# Substitutions in a minibinder against a clostridial zinc ribbon protein

The target is a zinc ribbon domain-containing protein from Clostridia.

Target sequence: MATRQEIMREIDNLNKTIEDTNLRKEEALLNLGILVYQKVREGLLENDEIDRICEPIIGFDHVIYDSKVKIHNYKKQLEGIKCSCGANLNPEDRFCGTCGKKVELPVDNIEYITCERCLSDIDRTSTFCPCCGIKLFKLDLNKK

Starting binder sequence: MSKAIRKAVEEFKNMSKEEQLEYSEELEEAAKEKGNELAEYLADNARWEVRIGLVSESAIANAIKALEKLQ

The two are predicted to dock like this:
């Protein structure tokens, strides 16, 4: 016969199992939701209730994407412009006050294309639209 | 999240931007090779976040989890 202490320990162990398993379940449900939403946005799944649940997410996509792009742009402004001599430059400077060289713009600018579904301007190198999540059609066999 | 995934995320955080791009590209290619579209999407999104300078622990962790399935 199990003691009171053994029973209480088993209840505690089962509560930990429930908690841990619920977290894993929540992750799986999120992943399922991501895939379902992608299929809805691609036109591969149509269901009245699923479509209704997905509708506000379209708006969330735009807010999240636009906010991330704005953060990226603000971070570029905060990094400033560094002359090849190492001096920090103001964004408005045309020439370095330390060495006299012309101010050079950052080299790693993102090239943008338009997403065919959500119409956001997106990174040309993306395989999936970073706004709406659809897989992008690729015609270019010589990827750049 | 598993101990292995937490270790991988910590290593990712300490990578340079160039190393992070390469790591996320390798995850994407591995997912593509396995036909795992969820992992491919998550890795591609993580690569984009690296390109725009946003370090996302959850994005890379989720890509790794999706690629490993039920580890």

All structures described here, and all gains, losses and neutral effects, are computed rather than measured.

## 1. L38Y+E40L+W48R+E49R

The starting binder is the first template, the design to which substitutions are applied. Its Leu38 lies against target Asn31, Ile34 and Leu35, and its Trp48 against target Tyr65, Lys68, Asp123 and Pro130. Binder Glu40 and Glu49 form salt bridges with target Lys135 and Lys68, respectively.

In predicted binding, the template has a large advantage over this candidate. No reliable complex emerges. Losing both salt bridges while placing arginines near target Lys68 may contribute, although the individual effects cannot be separated.

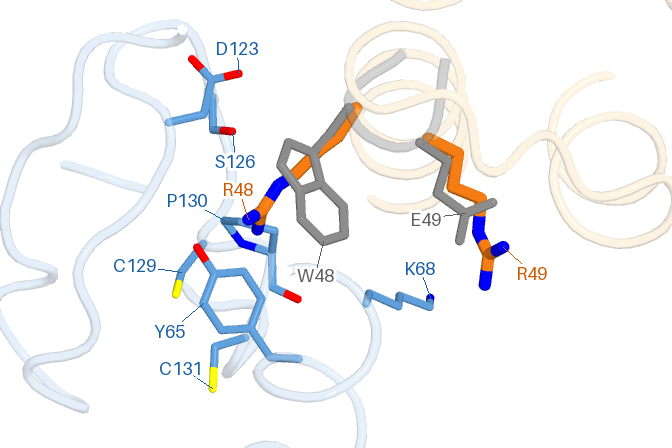
W48R+E49R overlaid on the template pose near target Tyr65, Lys68 and Pro130, with old side chains gray, new ones orange and target residues blue. Here and below, any dashes link polar atoms that lie close in one sampled model; a bond that most other predictions lack is treated as absent in the text.

## 2. L38W+Y41T+I52S+G53Y

Binder Leu38 and Tyr41 both touch target Ile34, and the tyrosine also meets target Gln38 and Phe128. Binder Ile52 and Gly53 make backbone hydrogen bonds to target His72 and Lys75.

In this candidate, predicted recognition of the target is far poorer. The binder cannot be placed with confidence. Crowding at positions 38 and 53, or lost packing at 41 and 52, could be responsible.

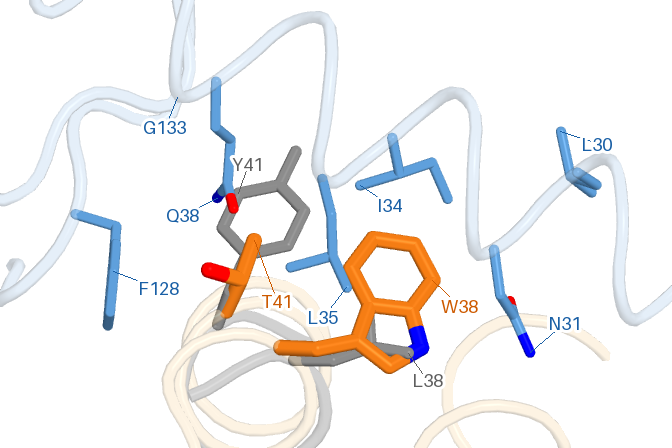
L38W+Y41T overlaid on the template pose near target Ile34, Gln38 and Phe128.

## 3. W48R

The indole of binder Trp48 spans target Tyr65 and Lys68 on a helix, Asp123 on a strand and Pro130 on a loop.

Predicted affinity with W48R is severely compromised. The arginine still touches target Asp123 and Pro130 and hydrogen-bonds to target Ser126 and the Phe128 backbone, but loses the helix contacts. A broad aromatic ring probably fills this junction better than a flexible, charged chain.

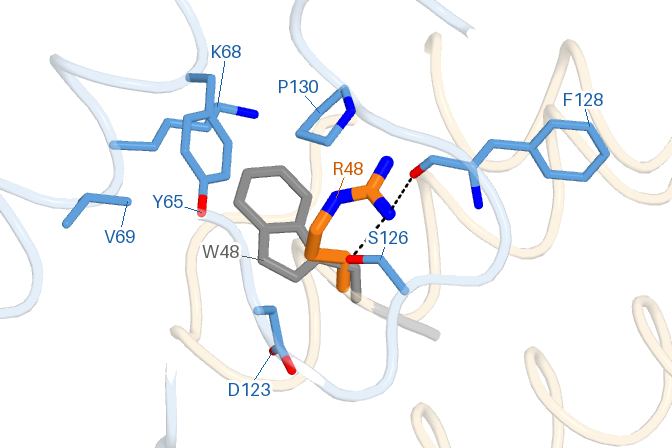
W48R among target Tyr65, Lys68, Asp123, Ser126 and Pro130.

## 4. K17E+E37A+N45D+K65A

Binder Glu37 and Lys65 form salt bridges with target Lys39 and Glu27. Binder Asn45 grazes target Pro130, while Lys17 has no stable partner on the target.

According to the model, these substitutions likely diminish binding. Both alanines keep only marginal contact, and the other two positions gain none. The missing salt bridges are a plausible cause, though neither is tested alone.

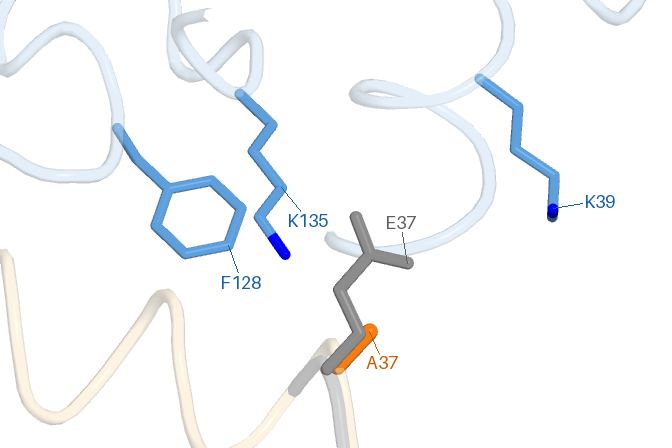
E37A near target Lys39, Phe128 and Lys135.

## 5. E49Q+L54V+K65R+K69E

Binder Glu49 pairs with target Lys68, and binder Leu54 rests against target Lys68 and Ile71. On binder helix 4, Lys65 pairs with target Glu27 and Lys69 makes no lasting contact.

With these substitutions present, the binder's hold is expected to tighten, and the candidate becomes the template. Binder Gln49 packs against target Lys68, Val54 adds a backbone hydrogen bond to that lysine, and Arg65 reaches target Asn31 as well as Glu27. Binder Tyr41 also gains a hydrogen bond to target Arg41. Together these gains may outweigh the lost contacts and the placement of binder Glu69 near the like-charged target Glu27.

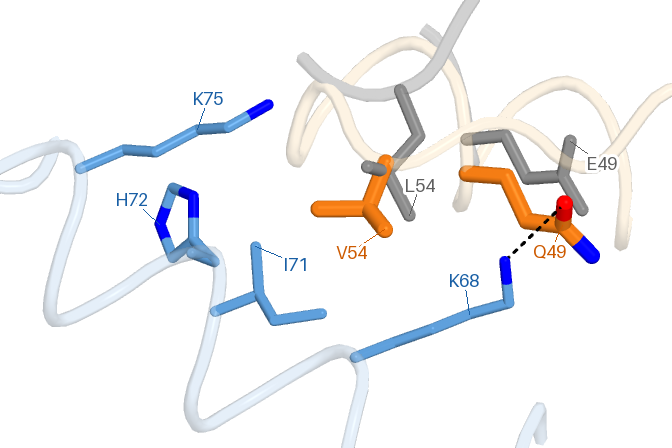
L54V+E49Q near target Lys68 and Ile71.

## 6. L67R

Binder Leu67, in helix 4, has no persistent contact with the target.

Against the template, the predicted advantage goes to L67R, which is carried forward. The arginine makes no steady contact either. Elsewhere, binder Glu40 regains a salt bridge to target Lys135 that disappeared in candidate 5, while some packing is lost. The contacts do not clearly explain the gain.

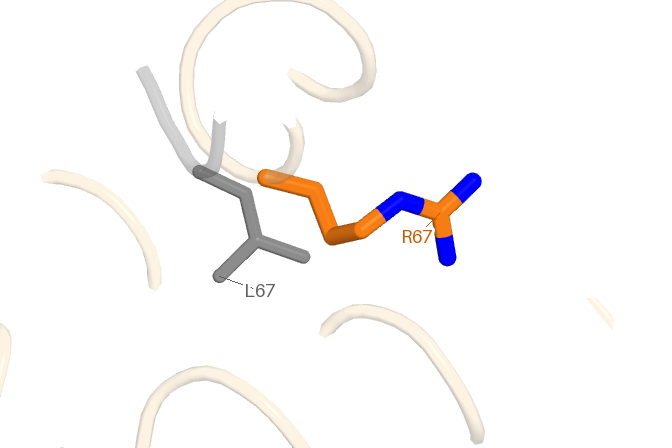
L67R, with no target residue near enough to be drawn.

## 7. I5T+E18K+N45H+A46L

Of these binder residues, only Asn45 meets the target, brushing its Pro130.

Modelled recognition of the target is better in this candidate, and all four substitutions enter the template. Binder His45 packs against target Pro130, while binder Thr5 and Ser2 gain hydrogen bonds to target Glu27. An imidazole offers a flat face to a proline ring, which may help, but the benefit cannot be assigned to one substitution.

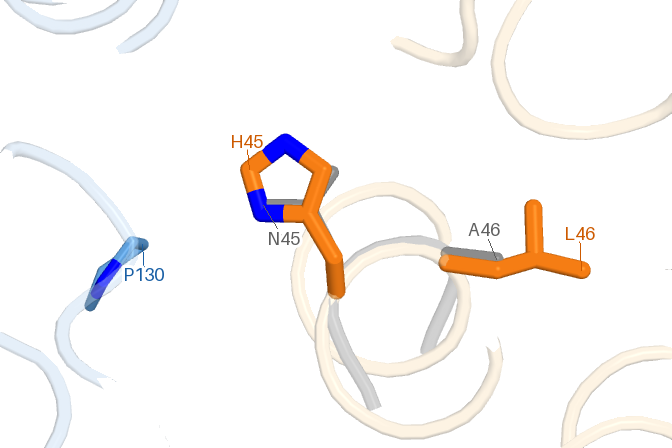
N45H+A46L near target Pro130.

## 8. E37K+E40T+L42I+R65G

Binder Glu37 and Glu40 both touch target Phe128 and pair with target Lys135. Binder Leu42 grazes target Ile34, and binder Arg65 lies along target Glu27 and Asn31.

Computed affinity for this combination is heavily compromised. Binder Lys37 finds a salt bridge with target Glu42, but both bridges to target Lys135 vanish and binder Gly65 makes no stable contact. Glycine may also destabilize helix 4.

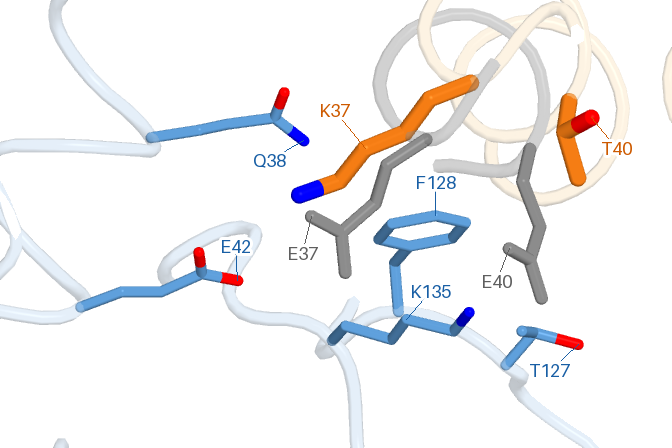
E37K+E40T near target Glu42, Phe128 and Lys135.

## 9. M1R+E28A+E40S+L42Y

Binder Glu28 hydrogen-bonds to target Thr127, and binder Glu40 engages target Phe128 and Lys135. Binder Met1 and Leu42 make only glancing contacts.

The model indicates that these substitutions likely diminish binding greatly. It yields no dependable pose, so lost polar contacts and crowding by tyrosine at position 42 remain conjectures.

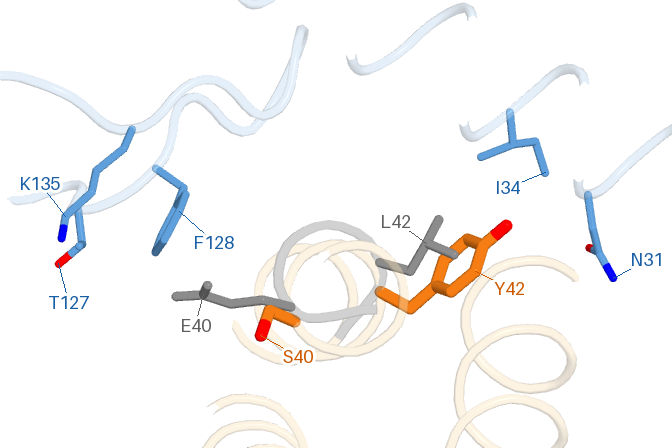
E40S+L42Y near target Ile34, Phe128 and Lys135.

## 10. E28A+E37K+D44Y+R65Q

Binder Asp44 hydrogen-bonds to the backbone of target Thr127 and Phe128, a loop that binder Glu28 and Glu37 also touch. Binder Arg65 hydrogen-bonds to target Asn31.

With this set present, the binder's hold is predicted to loosen sharply. The bound arrangement is uncertain, but changing several partners of one target loop at once may undermine its recognition.

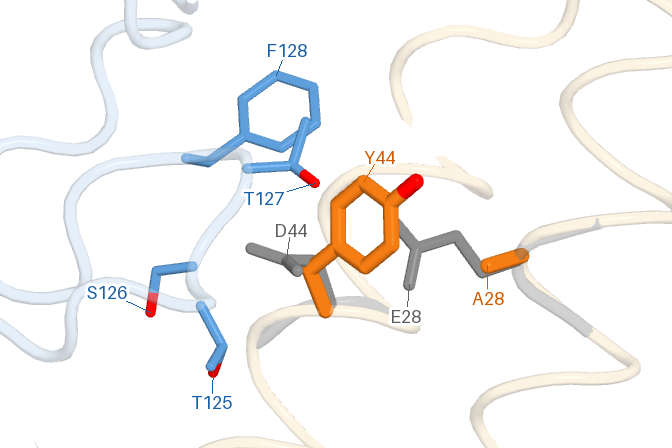
D44Y+E28A overlaid on the template pose near target Thr127 and Phe128.

## 11. R51Y+I52V+G53I+V54R

Binder Arg51 forms a salt bridge with target Asp123. The following Ile52, Gly53 and Val54 make backbone hydrogen bonds to target His72, Lys75 and Lys68, respectively.

Predicted binding favors the template by a wide margin, and the candidate has no well-defined placement. Branched isoleucine may distort the turn that glycine permits after helix 3, and binder Arg54 may repel target Lys68.

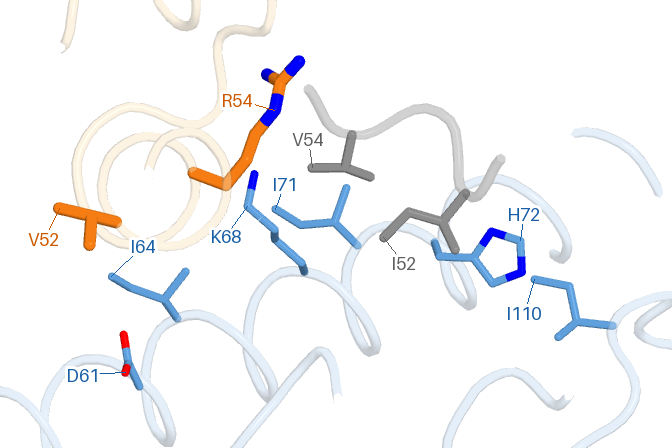
V54R+I52V overlaid on the template pose near target Lys68, Ile71 and His72.

## 12. E28M+E40R+Q49K+N62M

Binder Glu28, Glu40, Gln49 and Asn62 contact target Thr127, Lys135, Lys68 and Ile34, respectively.

In this candidate, computed recognition is much poorer. No trustworthy pose is obtained. One possible cause is repulsion, since positions 40 and 49 now carry positive charges where they previously faced target lysines.

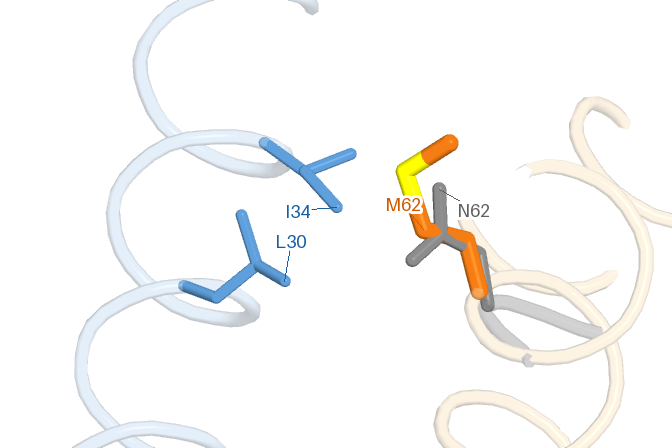
N62M overlaid on the template pose near target Leu30 and Ile34.

## 13. Y41D

Binder Tyr41, in helix 3, lies against target Gln38 and Phe128 and hydrogen-bonds to target Arg41.

Predicted affinity is severely compromised by Y41D alone, and the binder no longer docks convincingly. Aspartate is probably too short and polar to replace a ring that links a target helix to the Phe128 loop.

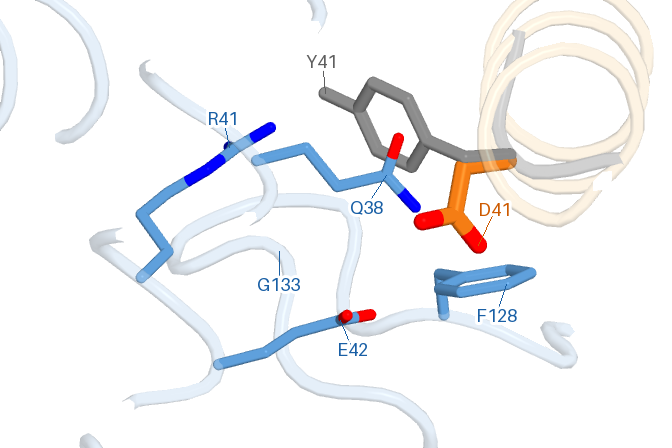
Y41D overlaid on the template pose near target Gln38, Arg41 and Phe128.

## 14. D44Y

Binder Asp44 nestles against target Ser126, Thr127 and Phe128, hydrogen-bonding to the backbone of the latter two.

By the model's estimate, D44Y likely causes a large loss of binding. Tyrosine keeps the packing but loses the bond to target Phe128, and the hydrogen bonds of binder Glu28 and Tyr41 also disappear. A compact carboxylate seems to suit this stretch of backbone, whereas a bulky ring may displace neighboring contacts.

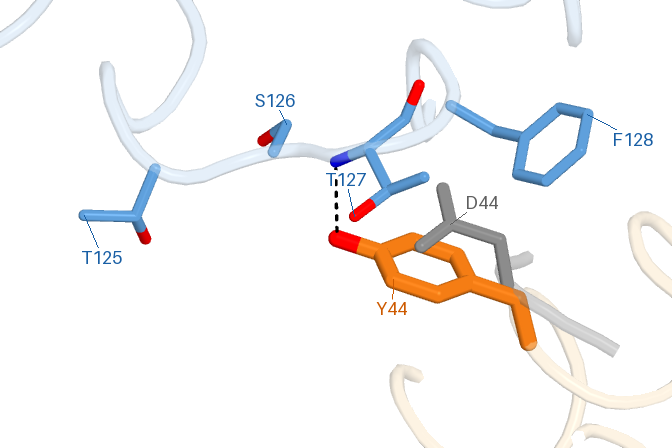
D44Y beside target Ser126, Thr127 and Phe128.

## 15. E37R

Binder Glu37 touches target Phe128 and pairs with target Lys135, but also sits near the like-charged target Glu42.

With E37R present, the binder's hold is expected to stay about the same, and the template is retained. The arginine pairs with target Glu42 and packs against target Phe128 and Lys135, while binder Ser2 and Thr5 lose their bonds to target Glu27. Lying between opposite charges, this position can apparently trade one salt bridge for another.

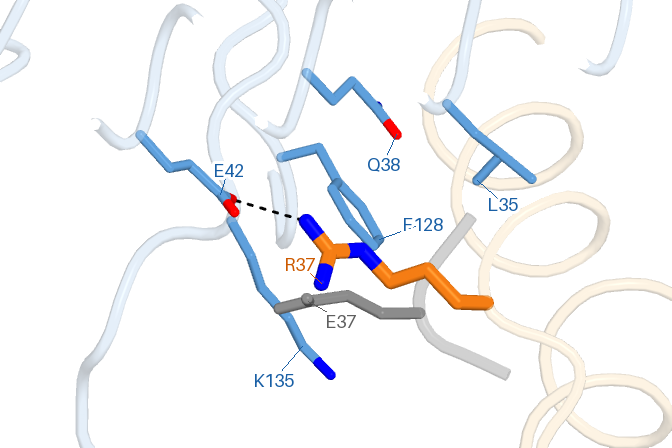
E37R near target Glu42, Phe128 and Lys135.

## 16. E37S+L38H+R51S+N62V

Binder Glu37 pairs with target Lys135, and binder Arg51 engages target Asp123 and Thr125. Binder Leu38 and Asn62 both rest on target Ile34.

The template holds a large predicted advantage over this candidate. Binder His38 hydrogen-bonds to target Asn31 and Val62 meets target Leu30, but binder Ser37 scarcely reaches the target and Ser51 disengages. The serines probably give up more than the new contacts return.

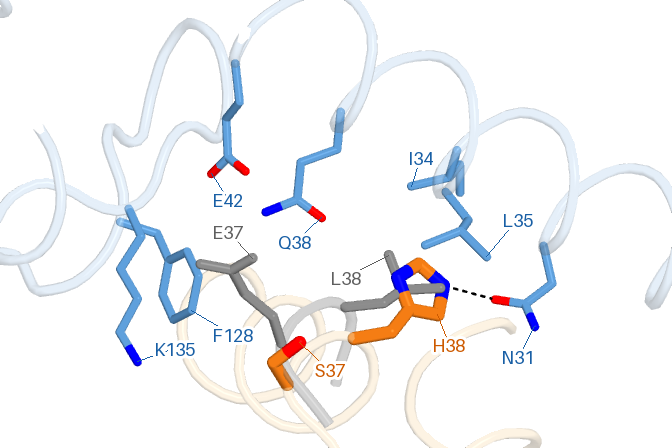
L38H+E37S near target Asn31, Ile34, Leu35 and Phe128.

## 17. E37G+W48F+V55T+R65E

Binder Trp48 covers target Tyr65, Lys68, Asp123 and Pro130, and binder Val55 brushes the same lysine. Binder Glu37 pairs with target Lys135, while binder Arg65 contacts target Glu27 and Asn31.

Predicted recognition is far poorer in this candidate. The smaller binder Phe48 misses target Lys68, binder Gly37 forms no salt bridge, and binder Glu65 brings negative charge beside target Glu27. Each could contribute.

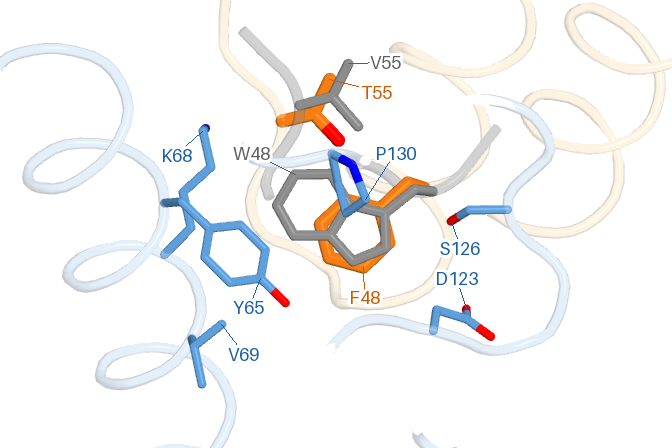
W48F+V55T near target Tyr65, Lys68 and Pro130.

## 18. R65D

Binder Arg65 lies against target Glu27 and hydrogen-bonds to target Asn31.

Modelled affinity for R65D is compromised, so the template stands. The aspartate loses target Asn31 and probably repels target Glu27. Binder Ser2 and Thr5 also release that glutamate, but the same loss accompanies the neutral E37R, making the local changes the likelier explanation.

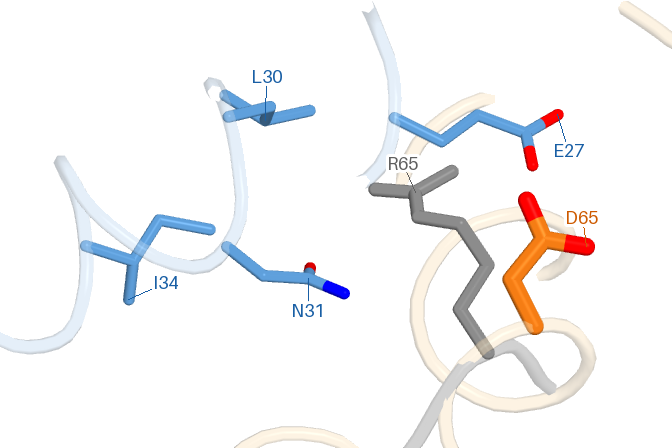
R65D near target Glu27 and Asn31.

## Final design and preferences of the target

The best design is candidate 7, which carries I5T+E18K+N45H+A46L+E49Q+L54V+K65R+L67R+K69E relative to the start. It is predicted to bind far better than the starting binder, with a confidently modelled interface.

Final binder sequence: MSKATRKAVEEFKNMSKKEQLEYSEELEEAAKEKGNELAEYLADHLRWQVRIGVVSESAIANAIRAREELQ

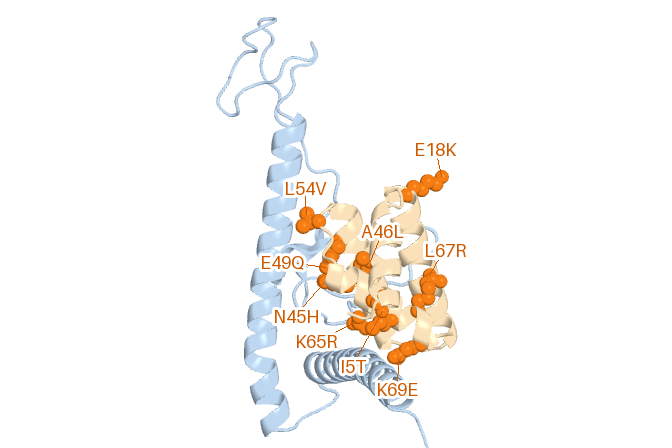
The final complex, with the target pale blue, the binder pale orange and side chains that differ from the start as orange spheres.

The predictions favor an interface built on binder helix 3, with the clearest evidence coming from single substitutions. Binder Tyr41 supplies a ring against target Gln38 and Phe128, binder Asp44 a small hydrogen-bond acceptor for the target loop backbone, and binder Trp48 a broad aromatic surface between target Tyr65 and Pro130. On helix 4, position 65 favors a long, positive side chain beside target Glu27 and Asn31.

Grouped substitutions give weaker support to binder Leu38 against target Ile34, binder Glu40 facing target Lys135, binder His45 on target Pro130 and binder Arg51 facing target Asp123. The same holds for binder Gln49 and the Ile52, Gly53 and Val54 turn along the target helix bearing Lys68. Binder position 37 accepts glutamate or arginine, and Arg67 helps without steady contact.

The predictions argue against replacing the aromatic rings at binder positions 41 and 48 with charged groups, placing a bulky ring at 44, or putting an acid at 65. Less certainly, they disfavor shortening the salt-bridging side chains and introducing positive charges at 40 and 49, opposite the target's lysines.